The target is a UPF0033 domain-containing protein from unclassified Acidobacteriota.

Target sequence: MNVPVRPDEVLDAVGLYCPVPIIRTAERIRAMAAGRILEVVSDDRVILVDMPAWCRSAGHEYLGHAQNGREYRLFVKKNRRREKTP

Starting minibinder: GNLSEETLRRLSKEVKEIFERNRDEIEKKGMKSFQVFDIIKKESGMSTKDLEEVIEFMKRNHPEYFNAIFYGNQ

Every structure and every change in binding here is predicted, not measured.

The binder's F66 grazes target Y17 and C18, while its Y71 lies against C18 and V46 and hydrogen-bonds to D44 and the C18 backbone. Does F66I+Y71L improve predicted binding over the starting design? No, it declines sharply, and no reliable bound arrangement emerges. Losing the tyrosine's hydrogen bonds may matter, but the mutations cannot be judged separately.

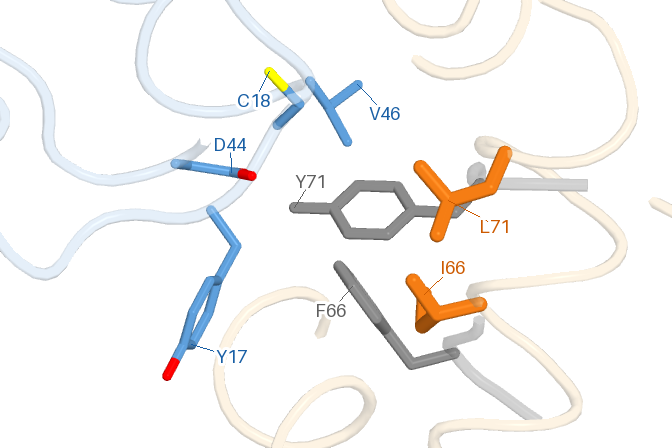
F66I+Y71L, with old side chains gray, new ones orange, and target Y17, C18, D44 and V46 blue. In every panel, a dashed line is a polar contact in that particular model; the description keeps to bonds found in a majority of the models.

Binder F34 nestles against target I22, A53 and W54, and binder F37 covers P19 and I23. Is F34W+F37Q predicted to be deleterious? Yes, severely, and the binder cannot be placed with confidence. Polar glutamine may suit that nonpolar patch poorly.

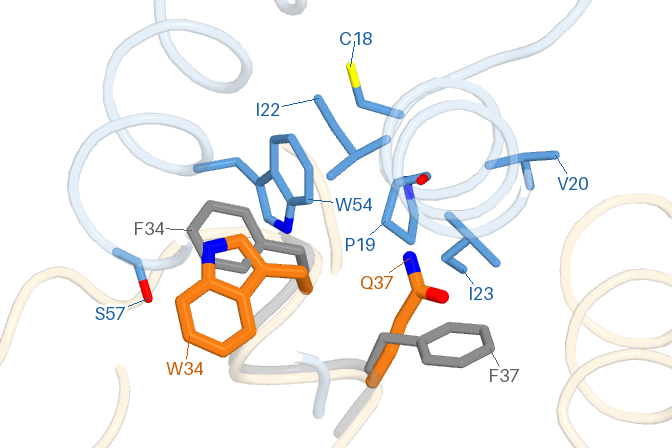
F34W+F37Q laid onto the earlier design's pose, near target P19, I22, I23 and W54.

Next to F34 in the binder's second helix, S33 touches target C18 and P19 and hydrogen-bonds to D50. After S33V+F34L, does modelled binding go down? Yes, steeply, again without a trustworthy complex. The missing hydroxyl, the missing ring or both could be responsible.

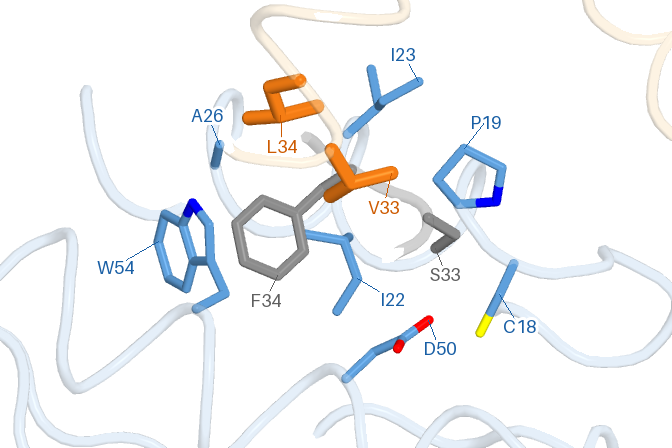
S33V+F34L beside target C18, P19, I22, D50 and W54.

F34W+Y71R replaces the ring on target I22, A53 and W54 and the tyrosine on C18, D44 and V46. Does computed binding improve? Yes, and this mutant becomes the current lead. Binder W34 keeps the same partners, and R71 forms a salt bridge with target D44 while touching V46. The charge pairing plausibly helps, though neither mutation is tested alone.

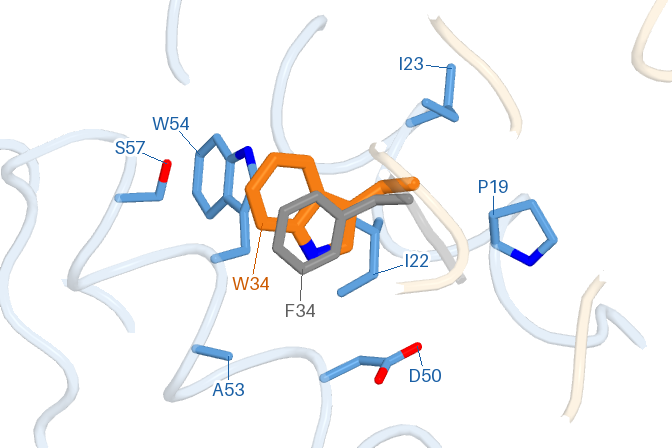
F34W among target I22, A53, W54 and S57.

R71L removes that arginine from target D44 and V46. Is it expected to harm binding? Yes, it does. The leucine touches only target C18, and binder F66 loses contact with Y17. An uncharged side chain cannot supply the salt bridge, which probably explains the decline.

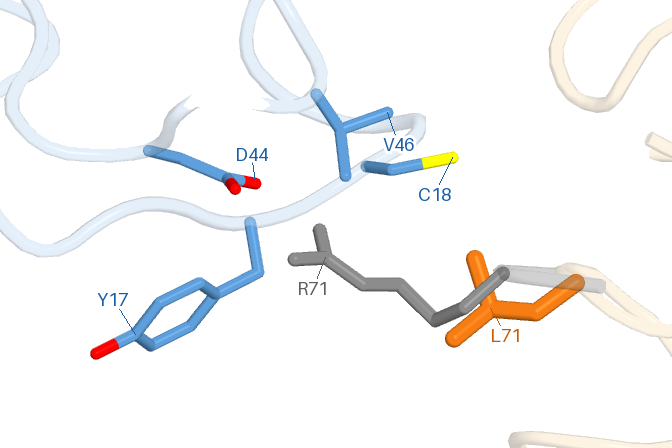
R71L near target Y17, C18, D44 and V46.

In the current lead, S33 touches target P19 and hydrogen-bonds to D50. Does predicted binding fall after S33Y? Yes, a long way. The tyrosine still bonds to D50 and also reaches target C18 and I22. Although new hydrogen bonds appear elsewhere, binder F37 loses P19 and R71 loses its salt bridge, suggesting that the bulky ring shifts the whole interface.

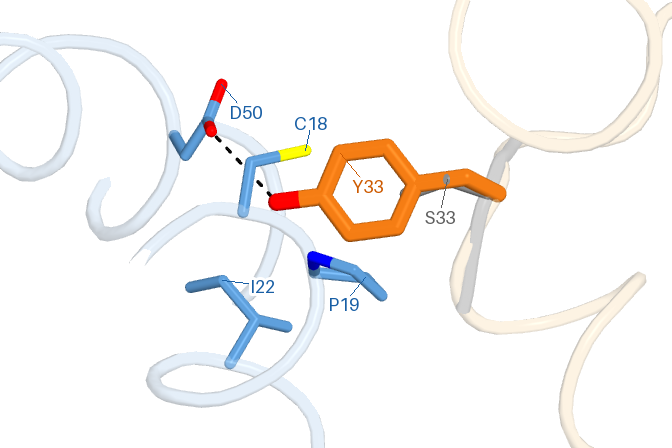
S33Y by target C18, P19, I22 and D50, with the old binder laid onto the new pose.

Binder K29 has no lasting target contact, while W34 rests on target I22, A53 and W54. Does K29R+W34F improve on the current lead? No, modelled binding is on a par, so the lead stays. R29 also lacks a steady partner, and F34 keeps the tryptophan's contacts while adding target D50. Either aromatic seems adequate, which points to R71 as the likelier source of the earlier gain.

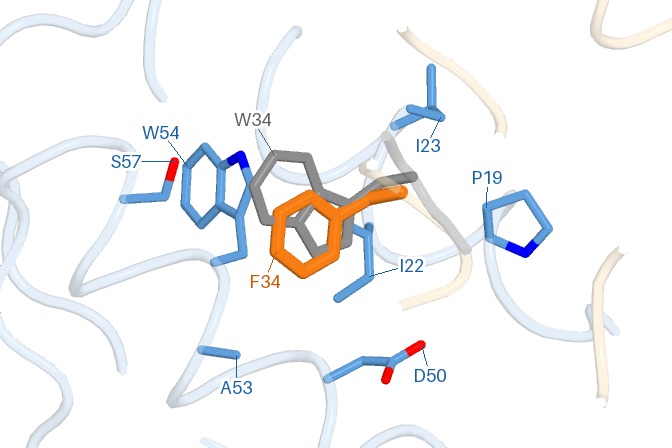
W34F against target I22, D50, A53 and W54.

S33H+E52F changes the serine at target P19 and D50, plus a third-helix glutamate that touches target V20 and forms a salt bridge with R24. Is it deleterious to computed binding? Yes, strongly. H33 preserves the serine's contacts, and F52 lies on target V20, I23 and R24. The lost salt bridge or the histidine's bulk may be to blame.

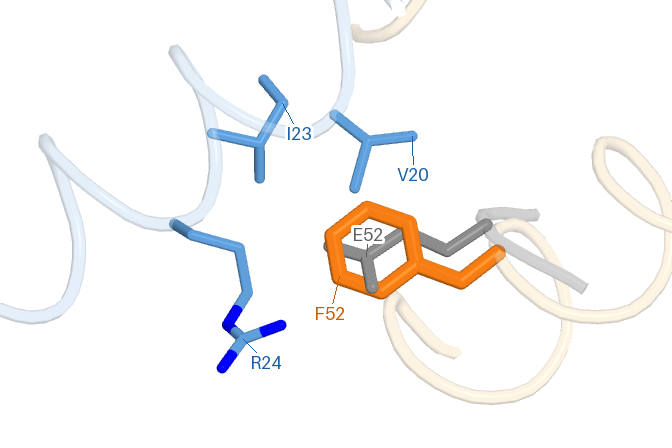
E52F beside target V20, I23 and R24.

With binder S33 on target P19 and D50, and binder K59 on Y17, does S33Y+K59I lower predicted binding? Yes, greatly. Y33 again bonds to target D50, while I59 merely brushes C18. Binder F37 and F70 both come off target P19, consistent with crowding by the tyrosine, though I59 may contribute.

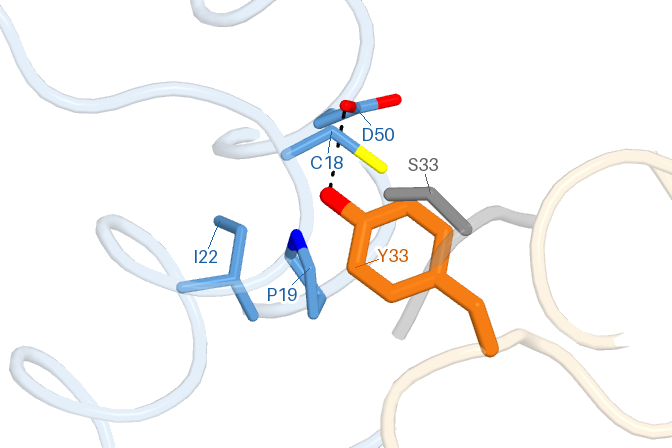
S33Y among target C18, P19, I22 and D50.

V36I+K59H alters a second-helix valine with no steady target contact and the lysine on target Y17. Is modelled binding better? Yes, and both mutations are carried forward. H59 stays on Y17, and I36 gains no target partner. Ring-to-ring contact or better internal packing might help, but the contacts do not settle why.

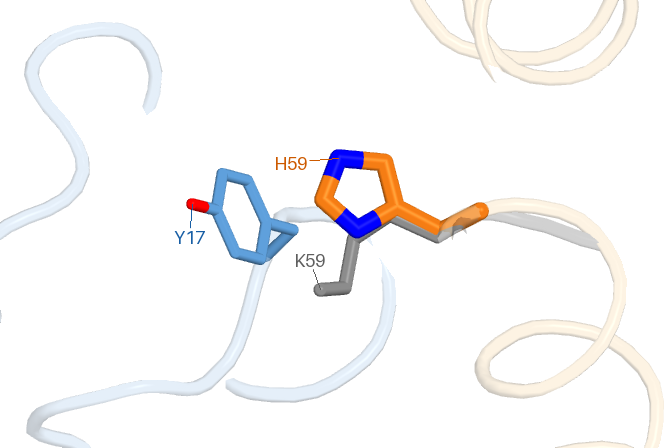
K59H next to target Y17.

Binder F37 covers target P19 and I23. Is F37I predicted to be harmful? Yes, it is. Isoleucine keeps both partners, while binder F66 slips off target Y17. Perhaps a smaller, branched side chain covers this patch less well than a flat ring.

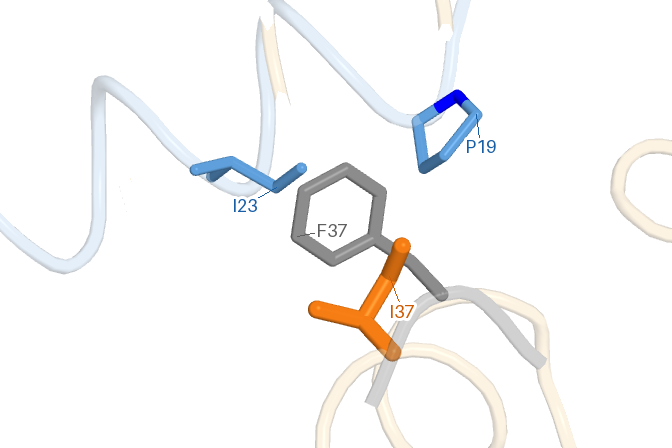
F37I against target P19 and I23.

S33V+E52Y replaces the serine bonded to target D50 and the glutamate paired with R24, which also sits near the target's like-charged E27. Does computed binding drop? Yes, sharply. V33 touches only target P19, and Y52 lies along V20, I23 and R24. Losing both polar links probably outweighs any relief from repulsion.

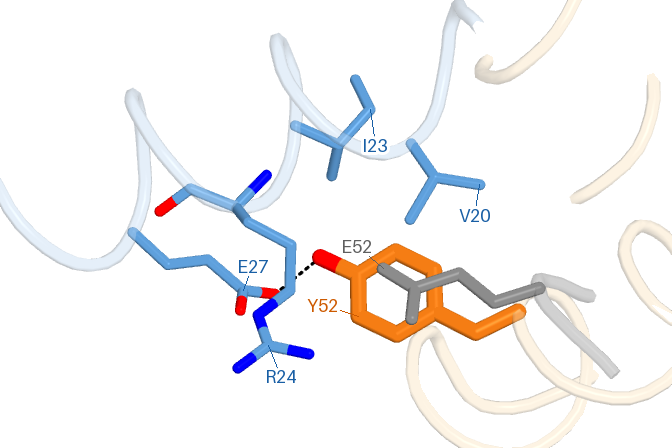
E52Y near target V20, I23, R24 and E27.

F70, in the binder's fourth helix, rests on target P19, and its terminal Q74 touches V46. Does F70M+Q74M improve predicted binding? No, it is far weaker. M70 still meets P19, but M74 finds no lasting partner. Either the lost ring or the loosened end could account for this.

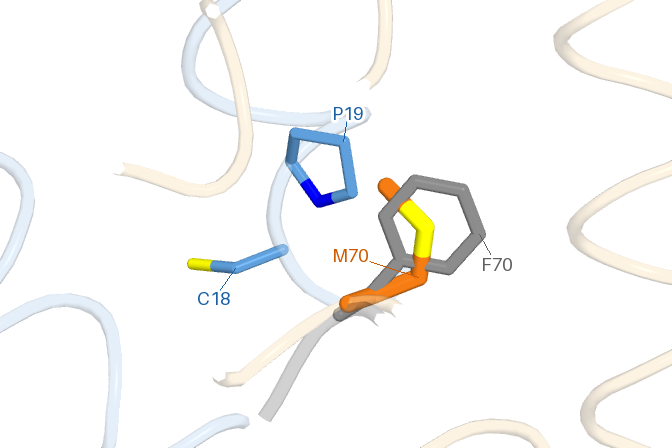
F70M beside target C18 and P19.

E6 and L11, in the binder's first helix, make no consistent contact with the target. Is E6K+L11N deleterious? No, it is predicted to be about neutral, and it is not kept. The new residues also stay off the interface, presumably why little changes.

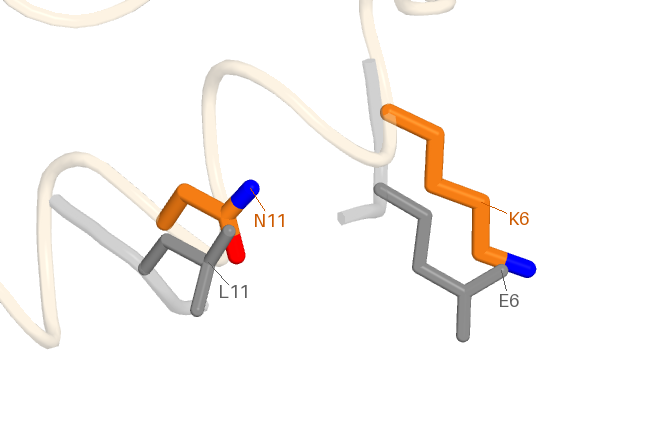
E6K+L11N, with no target residue close enough to draw.

Binder S33 and F37 share target P19, the first also bonding to D50 and the second touching I23. Does modelled binding go down after S33I+F37I? Yes, far down. I33 retains only P19, I37 scarcely reaches its partners, and binder W34 loses target I22. A missing hydrogen bond and looser packing are likely causes.

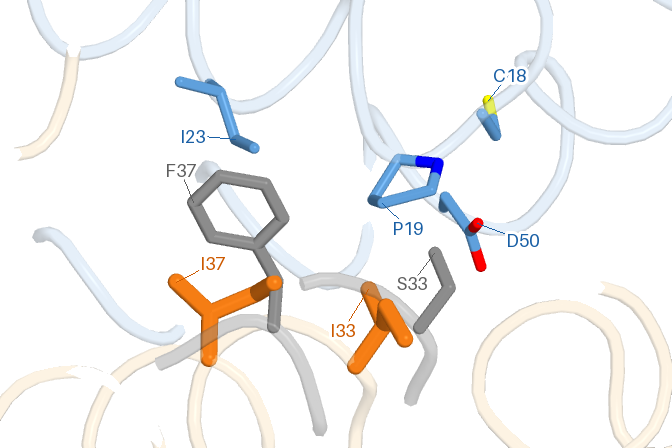
S33I+F37I near target C18, P19, I23 and D50.

The binder's Q74 touches only target V46. Does Q74Y improve computed binding? Yes, and this mutant becomes the current lead. The tyrosine spreads over target V46, V49 and D50 and hydrogen-bonds to D50, while binder S33 gains C18. A ring tipped with a hydroxyl seems well suited to valines beside an acid.

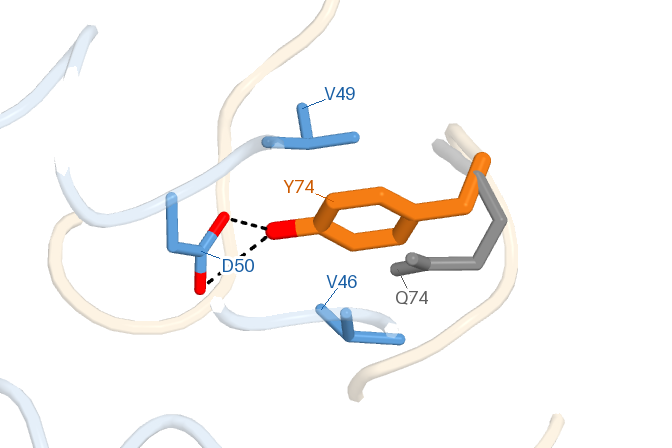
Q74Y against target V46, V49 and D50.

F37Y+R71F changes the ring on target P19 and I23 and the arginine at D44 and V46. Is it expected to hurt binding? Yes, it does. Y37 keeps its partners, F71 touches target C18 and V46, and binder Y74 loses V46. As with R71L, the absent salt bridge is a plausible cause, though Y37 may share the blame.

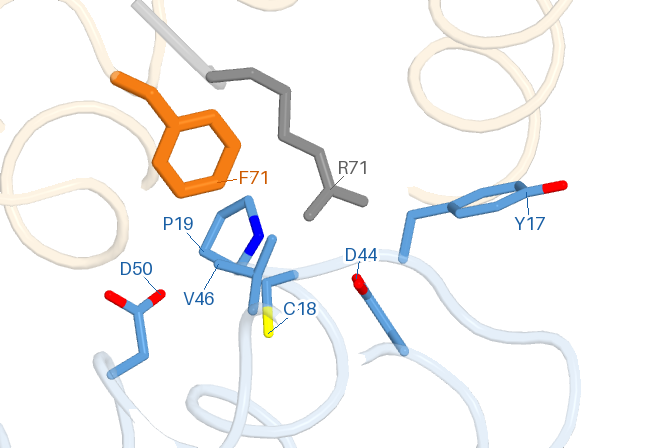
R71F near target C18, D44 and V46.

The best design carries F34W+V36I+K59H+Y71R+Q74Y and is predicted to bind far better than the start, with a confidently modelled interface.

Final sequence: GNLSEETLRRLSKEVKEIFERNRDEIEKKGMKSWQIFDIIKKESGMSTKDLEEVIEFMHRNHPEYFNAIFRGNY

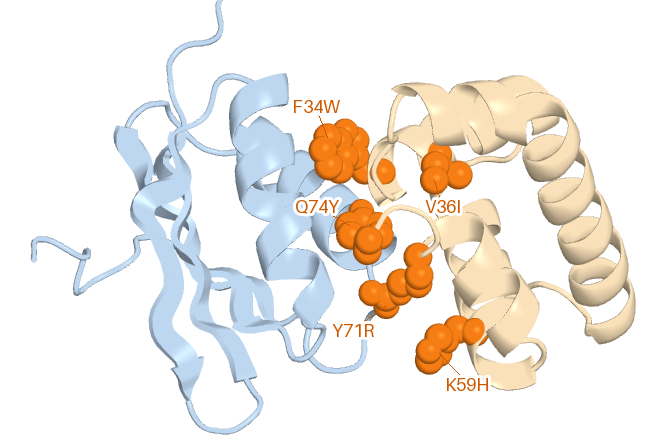
The final complex, with the target pale blue, the binder pale orange and the side chains that differ from the start as orange spheres.

So what does this target want from a binder? The predictions favor aromatic rings over its nonpolar surface: tryptophan or phenylalanine at binder position 34 against target I22, A53 and W54, and phenylalanines at 37 and 70 around P19. They also favor tyrosine at 74 across target V46, V49 and D50, while binder H59 and F66 meet Y17.

Around these rings they favor matched polar partners: a small serine at binder position 33 for target D50, arginine at 71 for D44, and probably glutamate at 52 for R24. The evidence for 52 and 70 comes only from double mutants. The changes to avoid are enlarging S33, removing the ring at 37, and trading a salt bridge for an uncharged side chain, even when the replacement touches more of the target.